# Side-chain changes in an antibody Fv directed at ribosomal protein uS17

The starting design is an antibody Fv of 220 residues that rests, with both VH and VL, against the strands and adjoining loops of small ribosomal subunit protein uS17 from Chloroflexota. Every structure and outcome described here is a model's prediction rather than an experimental result.

Target sequence: MTNKRRRLVGIVVKQSGEKTVSVKVTRTTKHRLYRKVLRVSEHYLVHDENNDVNIGDEVVIVESRPISKLKRWCVENVSRASSVQKTATLEDSED

Starting design: VH: EVQLQESGPSLVKPSQTLSLTCSVTGDSSSILMLSWIRKFPGNKLEYMGYIEYDGDTDYHPSLKSRISITRDTSKNQYYLQLNSVTTEDTATYYCASSSISVWGAGTTVTVSS VL: DIVLTQSPATLSVTPGDSVSLSCRASQSIYRPLHWYQQKSHESPRLLIKYASRRLSGIPSRFSGSGSGTDFTLSINSVETEDFGMYFCQQGKDLLATFGGGTKLEIK

The two are predicted to dock like this:
């Protein structure tokens, strides 16, 4: 399958359902006319099939078919854990 | 890979401001947010608040009127300021990573005249 | 605000006993309920995340279960190094809450 799906990086800020998290995506923009750096944040409802992300994790979310009316994104991976236990968060993986 | 250490005074008088520093060593770029937590005598924990990598903060409702969490990214330091302390603020203060998985060693602060 | 109620407050046991610690939330937090251990003279240590996911390096005698409002930490065959405080923490949002703790002590 060779789909090119849109991906965003954000921080998990809330558990919104059994397999649903809210992810804050912050972008920095520069206002040319005023020479100000602006931060713009948006929140996305994201499906976490495995329930394995923590609040505060940096995650990559990928655009998907709507899982529900409001949920069009899935967690693809945890790109940066909010702790030093990057390899210790999956008890049933390797060890 | 990341170590956290709290520092500051061990004794503060009532009505004064408690100021603590959390110093981060090791892979400081992995800290996405920093939390402050305190443990009272009697072994009760209270989550005080956090600061995110983009500077956003939020605080326990009971502390909002007198707490401030700030940072200096150039020094890899985070700061807790608690104004107008009373003896009920006597506790061991910890900083912790955002998933609250890495904790500092803690620093005990006594508020007394 | 979400209130976490831990019971019992103190649990006195002999090494080798098996125990269960309870944490109840005032409203549903789904699954992000985390368990910490704090031994004497140490900082808290994360044991279990998401109600049941044991961290690497945590002994298999520790296990967690539950969802929604009722959560349990189980320790099969308590060892002498297990005595200390145990706390639950809700991770439903960034502003966390801790339970009141359960002290596990030697009988």
């Amino acid at each position: 399958m060779t789909n090119k799906r849109r991906r965003l990086v954000g921080i998990v800020v809330k558990q919104s359902g059994e397999k649903t998290v809210s992810v804050k995506v912050t972008r920095t923009t520069k206002h040319r006319l005023y020479r100000k750096v602006l931060r713009v944040s948006e929140h996305y409802l994201v499906h976490d099939e495995n329930n394995d992300v923590n609040i505060g994790d940096e995650v990559v979310i990928v655009e998907s078919r709507p899982i529900s009316k409001l949920k069009r994104w899935c967690v693809e991976n945890v790109s940066r854990a909010s702790s030093v236990q990057k390899t210790a968060t999956l008890e049933d993986s390797e060890d | 890979e990341v170590q956290l250490q709290e520092s500051g005074p061990s004794l503060v008088k009532p009505s004064q401001t408690l100021s603590l520093t959390c110093s981060v060593t090791g892979d400081s770029s992995s800290i996405l947010m920093l939390s402050w937590i305190r443990k009272f005598p009697g072994n009760k924990l209270e989550y005080m608040g956090y600061i995110e990598y983009d500077g956003d903060t939020d605080y326990h409702p009971s502390l909002k009127s007198r707490i401030s969490i700030t940072r200096d990214t150039s020094k890899n330091q985070y700061y807790l300021q608690l104004n107008s302390v009373t003896t009920e603020d006597t506790a061991t203060y910890y900083c912790a990573s955002s998933s609250i998985s890495v904790w500092g060693a803690g620093t005990t602060v006594t508020v007394s005249s | 605000d979400i209130v976490l109620t831990q019971s019992p407050a103190t649990l006195s046991v002999t090494p080798g006993d098996s125990v269960s610690l309870s944490c109840r939330a005032s409203q549903s937090i789904y699954r992000p309920l985390h368990w910490y251990q704090q031994k004497s003279h140490e900082s808290p240590r994360l044991l279990i995340k998401y109600a049941s996911r044991r961290l690497s390096g945590i002994p298999s005698r520790f296990s967690g279960s539950g969802s929604g409002t009722d959560f349990t930490l189980s320790i099969n065959s308590v060892e002498t190094e297990d005595f200390g405080m145990y706390f639950c923490q809700q991770g439903k949002d960034l502003l966390a809450t801790f339970g009141g703790g359960t002290k596990l002590e030697i009988k």

Numbering runs sequentially along each chain, not by an antibody scheme. Binder residues are marked VH or VL; unmarked residues belong to the target.

In CDR-H2, VH E52, VH D54 and VH D56 form salt bridges with K24, the latter two also with R39, while VH Y53 lies against I11. VL Y30 covers the stretch from Q15 to E18, and VL K92 and VL L94 make backbone hydrogen bonds with Q15 and V13, respectively. Each candidate is compared with the parent sequence, the best design up to that point.

## VH S to N at position 101, VH V to T at 102, VL L to I at 94

The predicted verdict on this triple change is destabilizing for binding. In the parent, both VH residues graze V84, and VL L94 sits against V13 and I55. The candidate cannot be placed reliably on the target, and no single change can be blamed. None is kept.

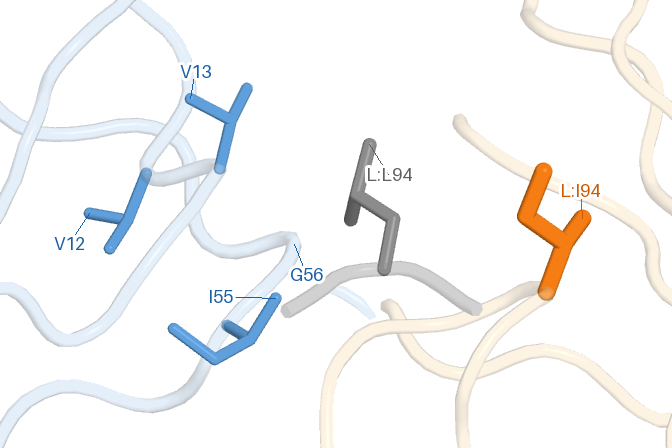
VL L to I at position 94, overlaid on the parent's pose near V12, V13, I55 and G56, with the old side chain gray, the new one orange and target residues blue. In every panel, a dashed line is a polar contact in that particular model; the text follows the consensus of the predictions, so the two can differ.

## VH Y to R at position 53

Against the target, this candidate is predicted to outperform the parent sequence. Tyrosine's contact with I11 gives way to a salt bridge with E58, which plausibly outweighs repulsion from nearby R80. The pose also shifts, bringing VH S99 against S82, and VL K49 and VL R53 against T87. The arginine is carried forward.

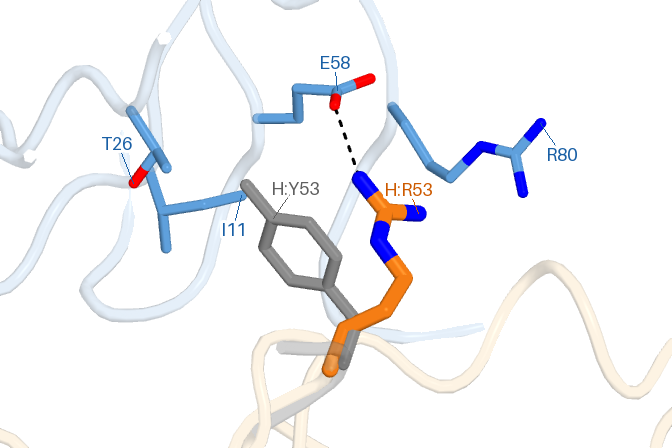
VH Y to R at position 53, with I11, T26, E58 and R80.

## VL R to S at position 54

The computed effect of this change on binding is neutral. A backbone hydrogen bond to A88 disappears, as do the VL contacts with T87, while VL R31 meets N51. This part of the interface appears tolerant, and the parent stands.

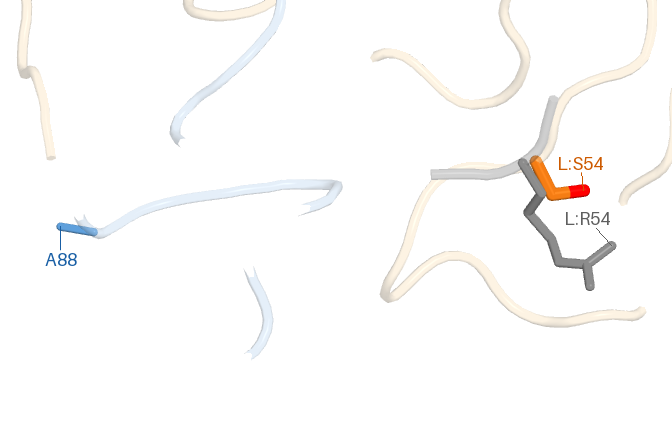
VL R to S at position 54, with A88.

## VL Y to S at position 50

With serine here, the modelled complex holds about as well as before. Tyrosine lies against N54 and hydrogen bonds to the I55 backbone; serine bonds to N54 instead. A new salt bridge from VL R53 to D52 may help offset the missing ring. The change is not retained.

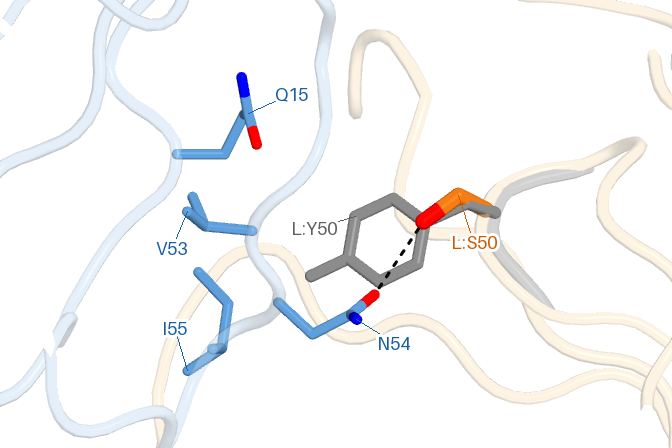
VL Y to S at position 50, with Q15, V53, N54 and I55.

## VL Y to M at position 30

Introduced into this binder, methionine is a large setback for predicted binding. Tyrosine spans Q15, S16, G17 and E18, whereas the candidate finds no dependable binding orientation. A flexible chain probably substitutes poorly for a flat ring over this glycine-containing stretch. Tyrosine stays.

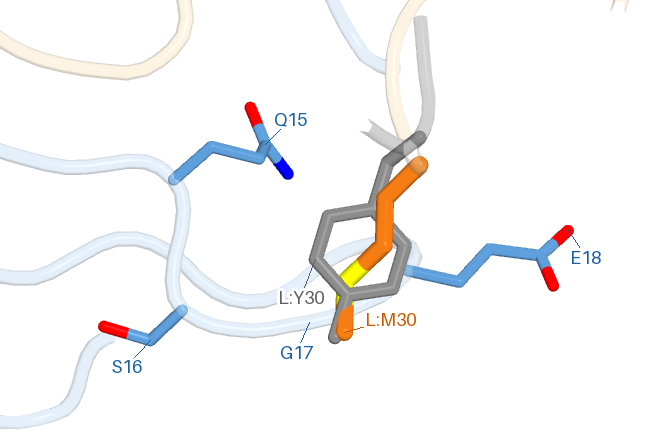
VL Y to M at position 30, with Q15 through E18.

## VL Y to Q at position 30

Carrying glutamine, the binder is expected to bind less readily. Its placement is again uncertain, so new contacts cannot be described. Hydrogen-bonding capacity alone seems not to replace the ring along Q15 to E18, and the change is dropped.

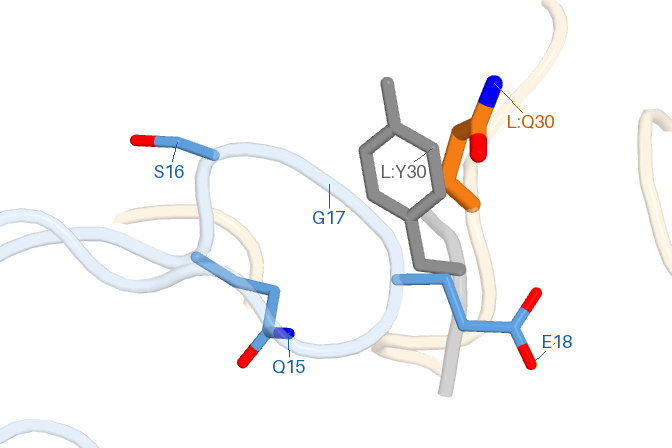
VL Y to Q at position 30, with Q15 through E18.

## VH E to L at position 52

For this candidate, the computed verdict is stabilizing for binding. Glutamate's salt bridge with K24 becomes a glancing leucine contact, and VH D54 loses its bridge to R39. Among other rearrangements, VH S99 bonds to the I55 backbone and VL S56 reaches K86. Thinning a crowded acidic cluster may lower the cost of burying charge. Leucine joins the parent sequence.

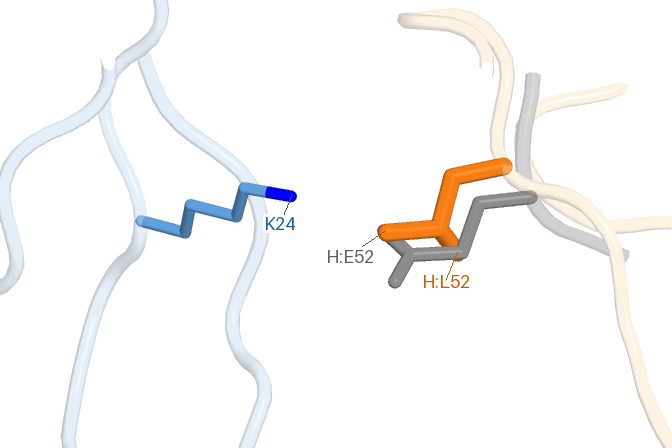
VH E to L at position 52, with K24.

## VL L to M at position 55

This candidate is predicted to perform on par with the parent sequence. Leucine brushes K86, T87 and A88, while methionine settles against Q85. The loop apparently accommodates either hydrophobic side chain, and leucine remains.

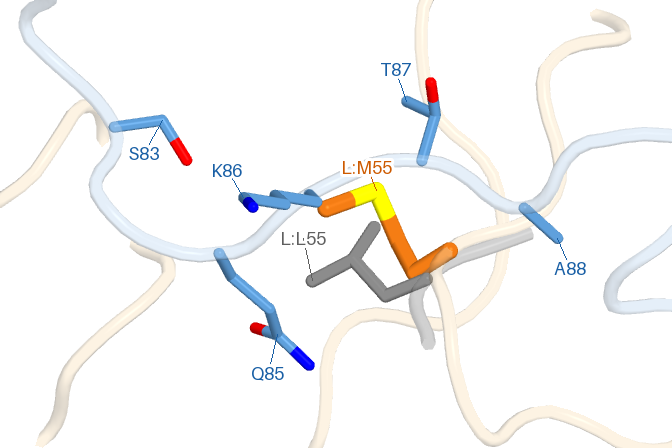
VL L to M at position 55, with S83 and Q85 through A88.

## VH S to W at position 30, R to W at 53, G to Q at 55

The modelled effect of these changes on binding is negative. VH W30 lies against R80 and VH Q55 skims R39, but VH W53 has no lasting target contact. Losing the E58 salt bridge is a plausible cause, although this candidate does not isolate it. All three are discarded.

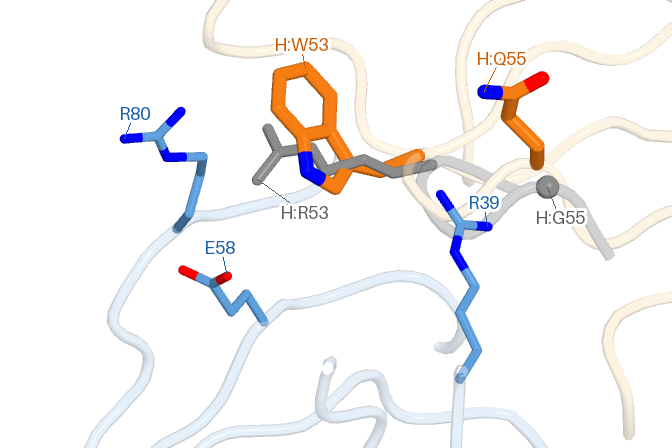
VH R to W at position 53 and G to Q at 55, with R39, E58 and R80.

## VH D to H at position 54

After this change, the complex keeps roughly its predicted strength. Aspartate's salt bridge with K24 and hydrogen bond to T26 give way to faint contacts with I11, T26 and R39. VH D56 gains a bridge to R39, which may compensate. The parent is unchanged.

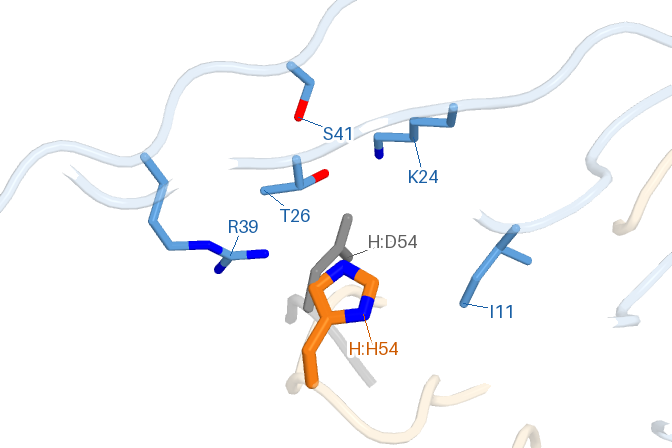
VH D to H at position 54, with I11, K24, T26, R39 and S41.

## VL Y to F at position 30

Introduced here, phenylalanine is neutral for predicted binding. It covers Q15 to E18 as tyrosine does, suggesting that the ring matters and the hydroxyl adds little. The parent keeps tyrosine.

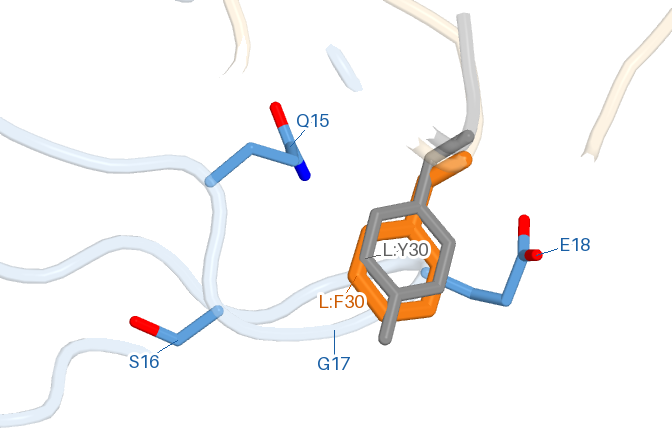
VL Y to F at position 30, with Q15 through E18.

## VL L to I at position 94

With this change alone, the binder is predicted to bind less readily. Isoleucine preserves the V13 backbone bond and the contacts with V13 and I55, so these do not explain the result. Branching nearer the backbone may disturb the fit, since VL D93 leaves K14 and VH S99 loses its bond to I55. Leucine stays.

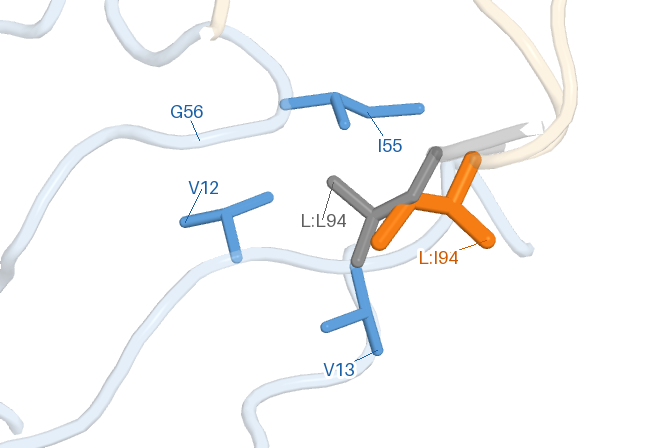
VL L to I at position 94, with V12, V13, I55 and G56.

## VL Y to S at position 30

The modelled verdict on serine is destabilizing for binding. It makes no persistent target contact where tyrosine covers Q15 to E18, presumably because it is too short to reach. The candidate is set aside.

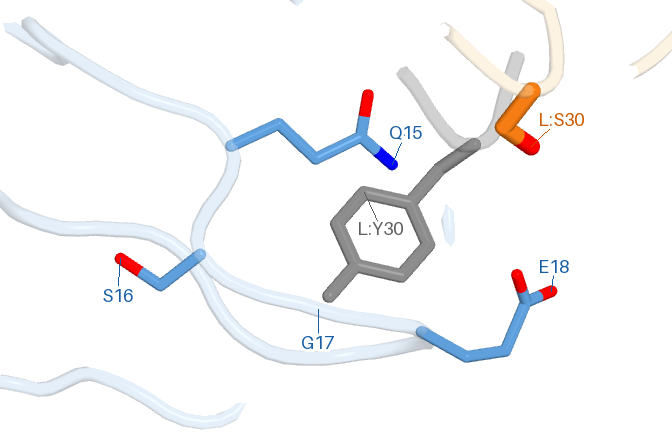
VL Y to S at position 30, with Q15 through E18.

## VH D to N at position 54, VH S to R at 98, VL L to I at 94

Against the target, this candidate is expected to perform worse than the parent sequence. VH N54 trades the bonds to K24 and T26 for a backbone hydrogen bond with R39. VH R98 rests on V84, which serine only grazes, and VL I94 keeps leucine's contacts. The isoleucine is a likely contributor, being unfavorable alone. None is adopted.

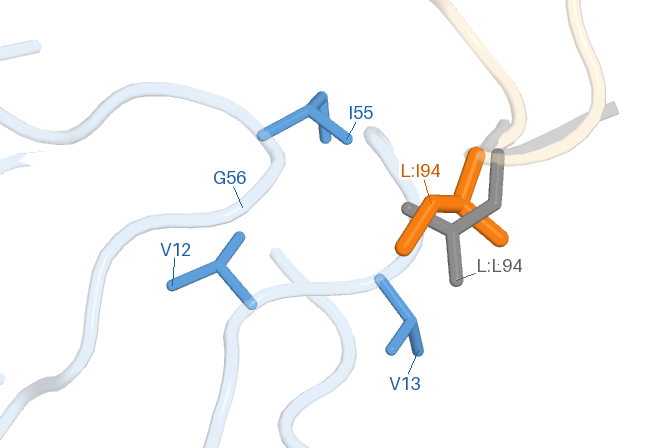
VL L to I at position 94 within the triple change, with V12, V13, I55 and G56.

## VH M to Y at position 33

The predicted effect of this change on binding is positive. Methionine has no consistent partner, whereas tyrosine lies against G56, where the lack of a side chain probably lets a ring approach the backbone. VH D54 and VH D56 also regain salt bridges with R39, though VL R53 loses its bond to N51. Tyrosine is carried forward.

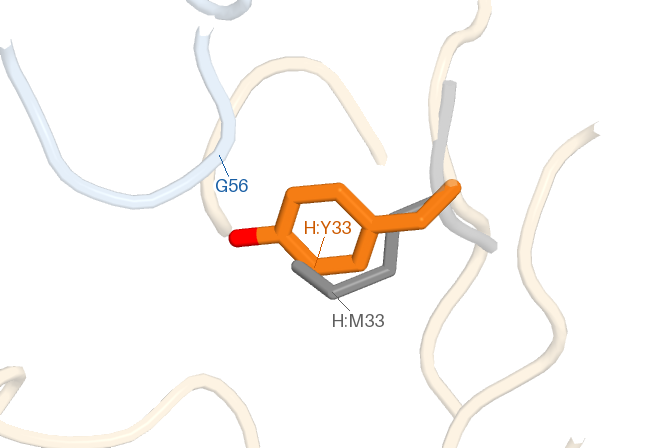
VH M to Y at position 33, with G56.

## VH D to N at position 54, VH S to Q at 98, VL D to N at 93

Owing to these changes, the modelled complex strengthens. VH N54 gives up the K24 and R39 salt bridges and the T26 bond, retaining the backbone bond with R39. VH Q98 firms up a marginal contact with S83, while VL N93 skims V13, K14 and I55 as aspartate does. Closer packing or less buried charge may help, but the contributions cannot be separated. All three enter the parent sequence.

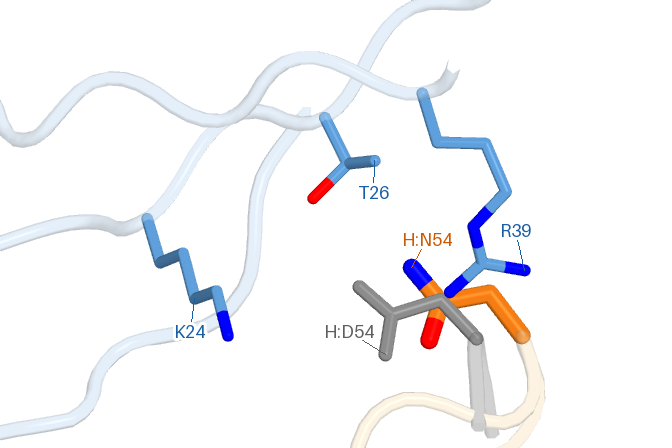
VH D to N at position 54, with K24, T26 and R39.

## VH L to Y at position 32, Y to L at 33, Q to S at 98

Introduced together, these changes are a large setback for predicted binding. VH Y32 exchanges leucine's contacts with D57 and R80 for G56 and A81, and bonds to the S82 backbone. VH L33 no longer reaches G56, VH S98 meets S82 instead of S83, and VH S99 loses its bond to S82. Removing the ring at VH position 33 probably contributes, although it is not isolated here. The parent stands.

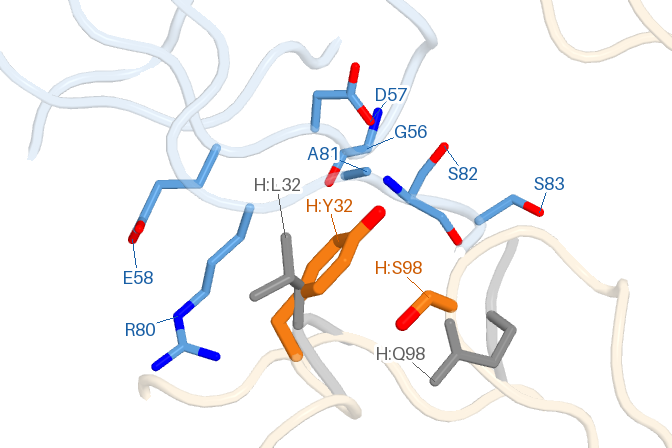
VH L to Y at position 32 and Q to S at 98, with G56 through E58 and R80 through S83.

## VL N to T at position 93

Bearing threonine, the binder is expected to bind much as before. Asparagine lightly touches V13, K14 and I55; threonine sits more firmly against K14, without evident benefit. Asparagine is retained.

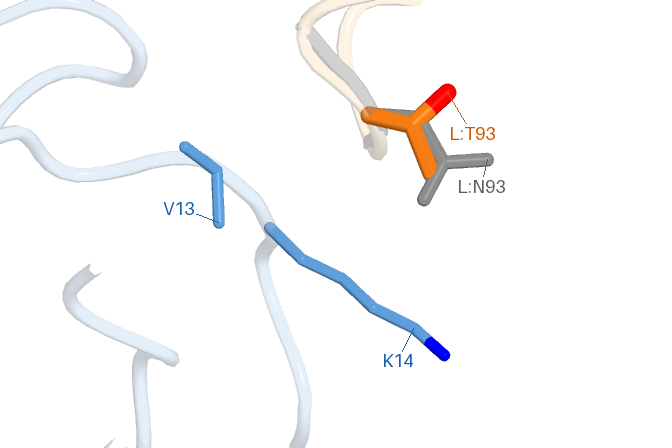
VL N to T at position 93, with V13 and K14.

## The final design and what the target favors

The best design combines VH M to Y at position 33, E to L at 52, Y to R at 53, D to N at 54 and S to Q at 98 with VL D to N at 93. It is predicted to bind far better than the starting design, through a confidently modelled interface.

Final design: VH: EVQLQESGPSLVKPSQTLSLTCSVTGDSSSILYLSWIRKFPGNKLEYMGYILRNGDTDYHPSLKSRISITRDTSKNQYYLQLNSVTTEDTATYYCASQSISVWGAGTTVTVSS VL: DIVLTQSPATLSVTPGDSVSLSCRASQSIYRPLHWYQQKSHESPRLLIKYASRRLSGIPSRFSGSGSGTDFTLSINSVETEDFGMYFCQQGKNLLATFGGGTKLEIK

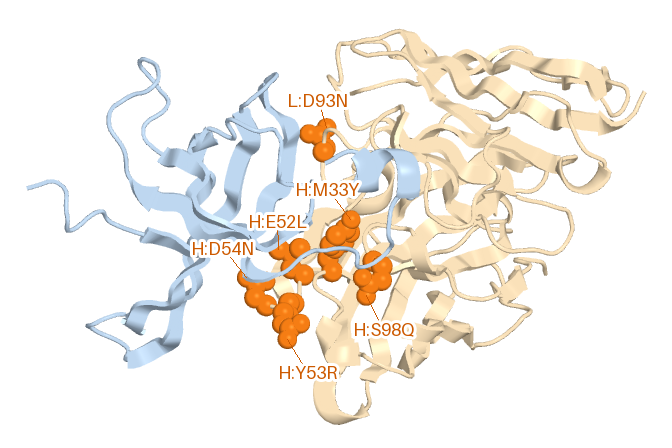
The final complex, with the target pale blue, the binder pale orange and side chains that differ from the start as orange spheres.

The predictions favor aromatic rings over the target's glycine-containing surfaces: tyrosine or phenylalanine at VL position 30, along Q15 to E18, and tyrosine at VH position 33, against G56. They prefer leucine at VL position 94, beside V13 and I55, where CDR-L3 pairs with the target backbone.

In CDR-H2, they favor fewer acidic residues than the nearby K24 and R39 might suggest. VH D56 bridges both in the final design, leaving VH L52 to lie against I11 and VH N54 to make a backbone bond with R39. Arginine is preferred at VH position 53, although its E58 salt bridge is absent from the final model, so the reason remains uncertain. VH L32, VH Q98 and VH S99 hold the stretch from R80 to S83, but none is varied alone. VL positions 50, 54, 55 and 93 tolerate the substitutions tried.

The predictions argue against methionine, glutamine or serine at VL position 30 and isoleucine at VL position 94. On the weaker evidence of combined changes, they also disfavor tryptophan at VH position 53 and moving the ring from VH position 33 to 32.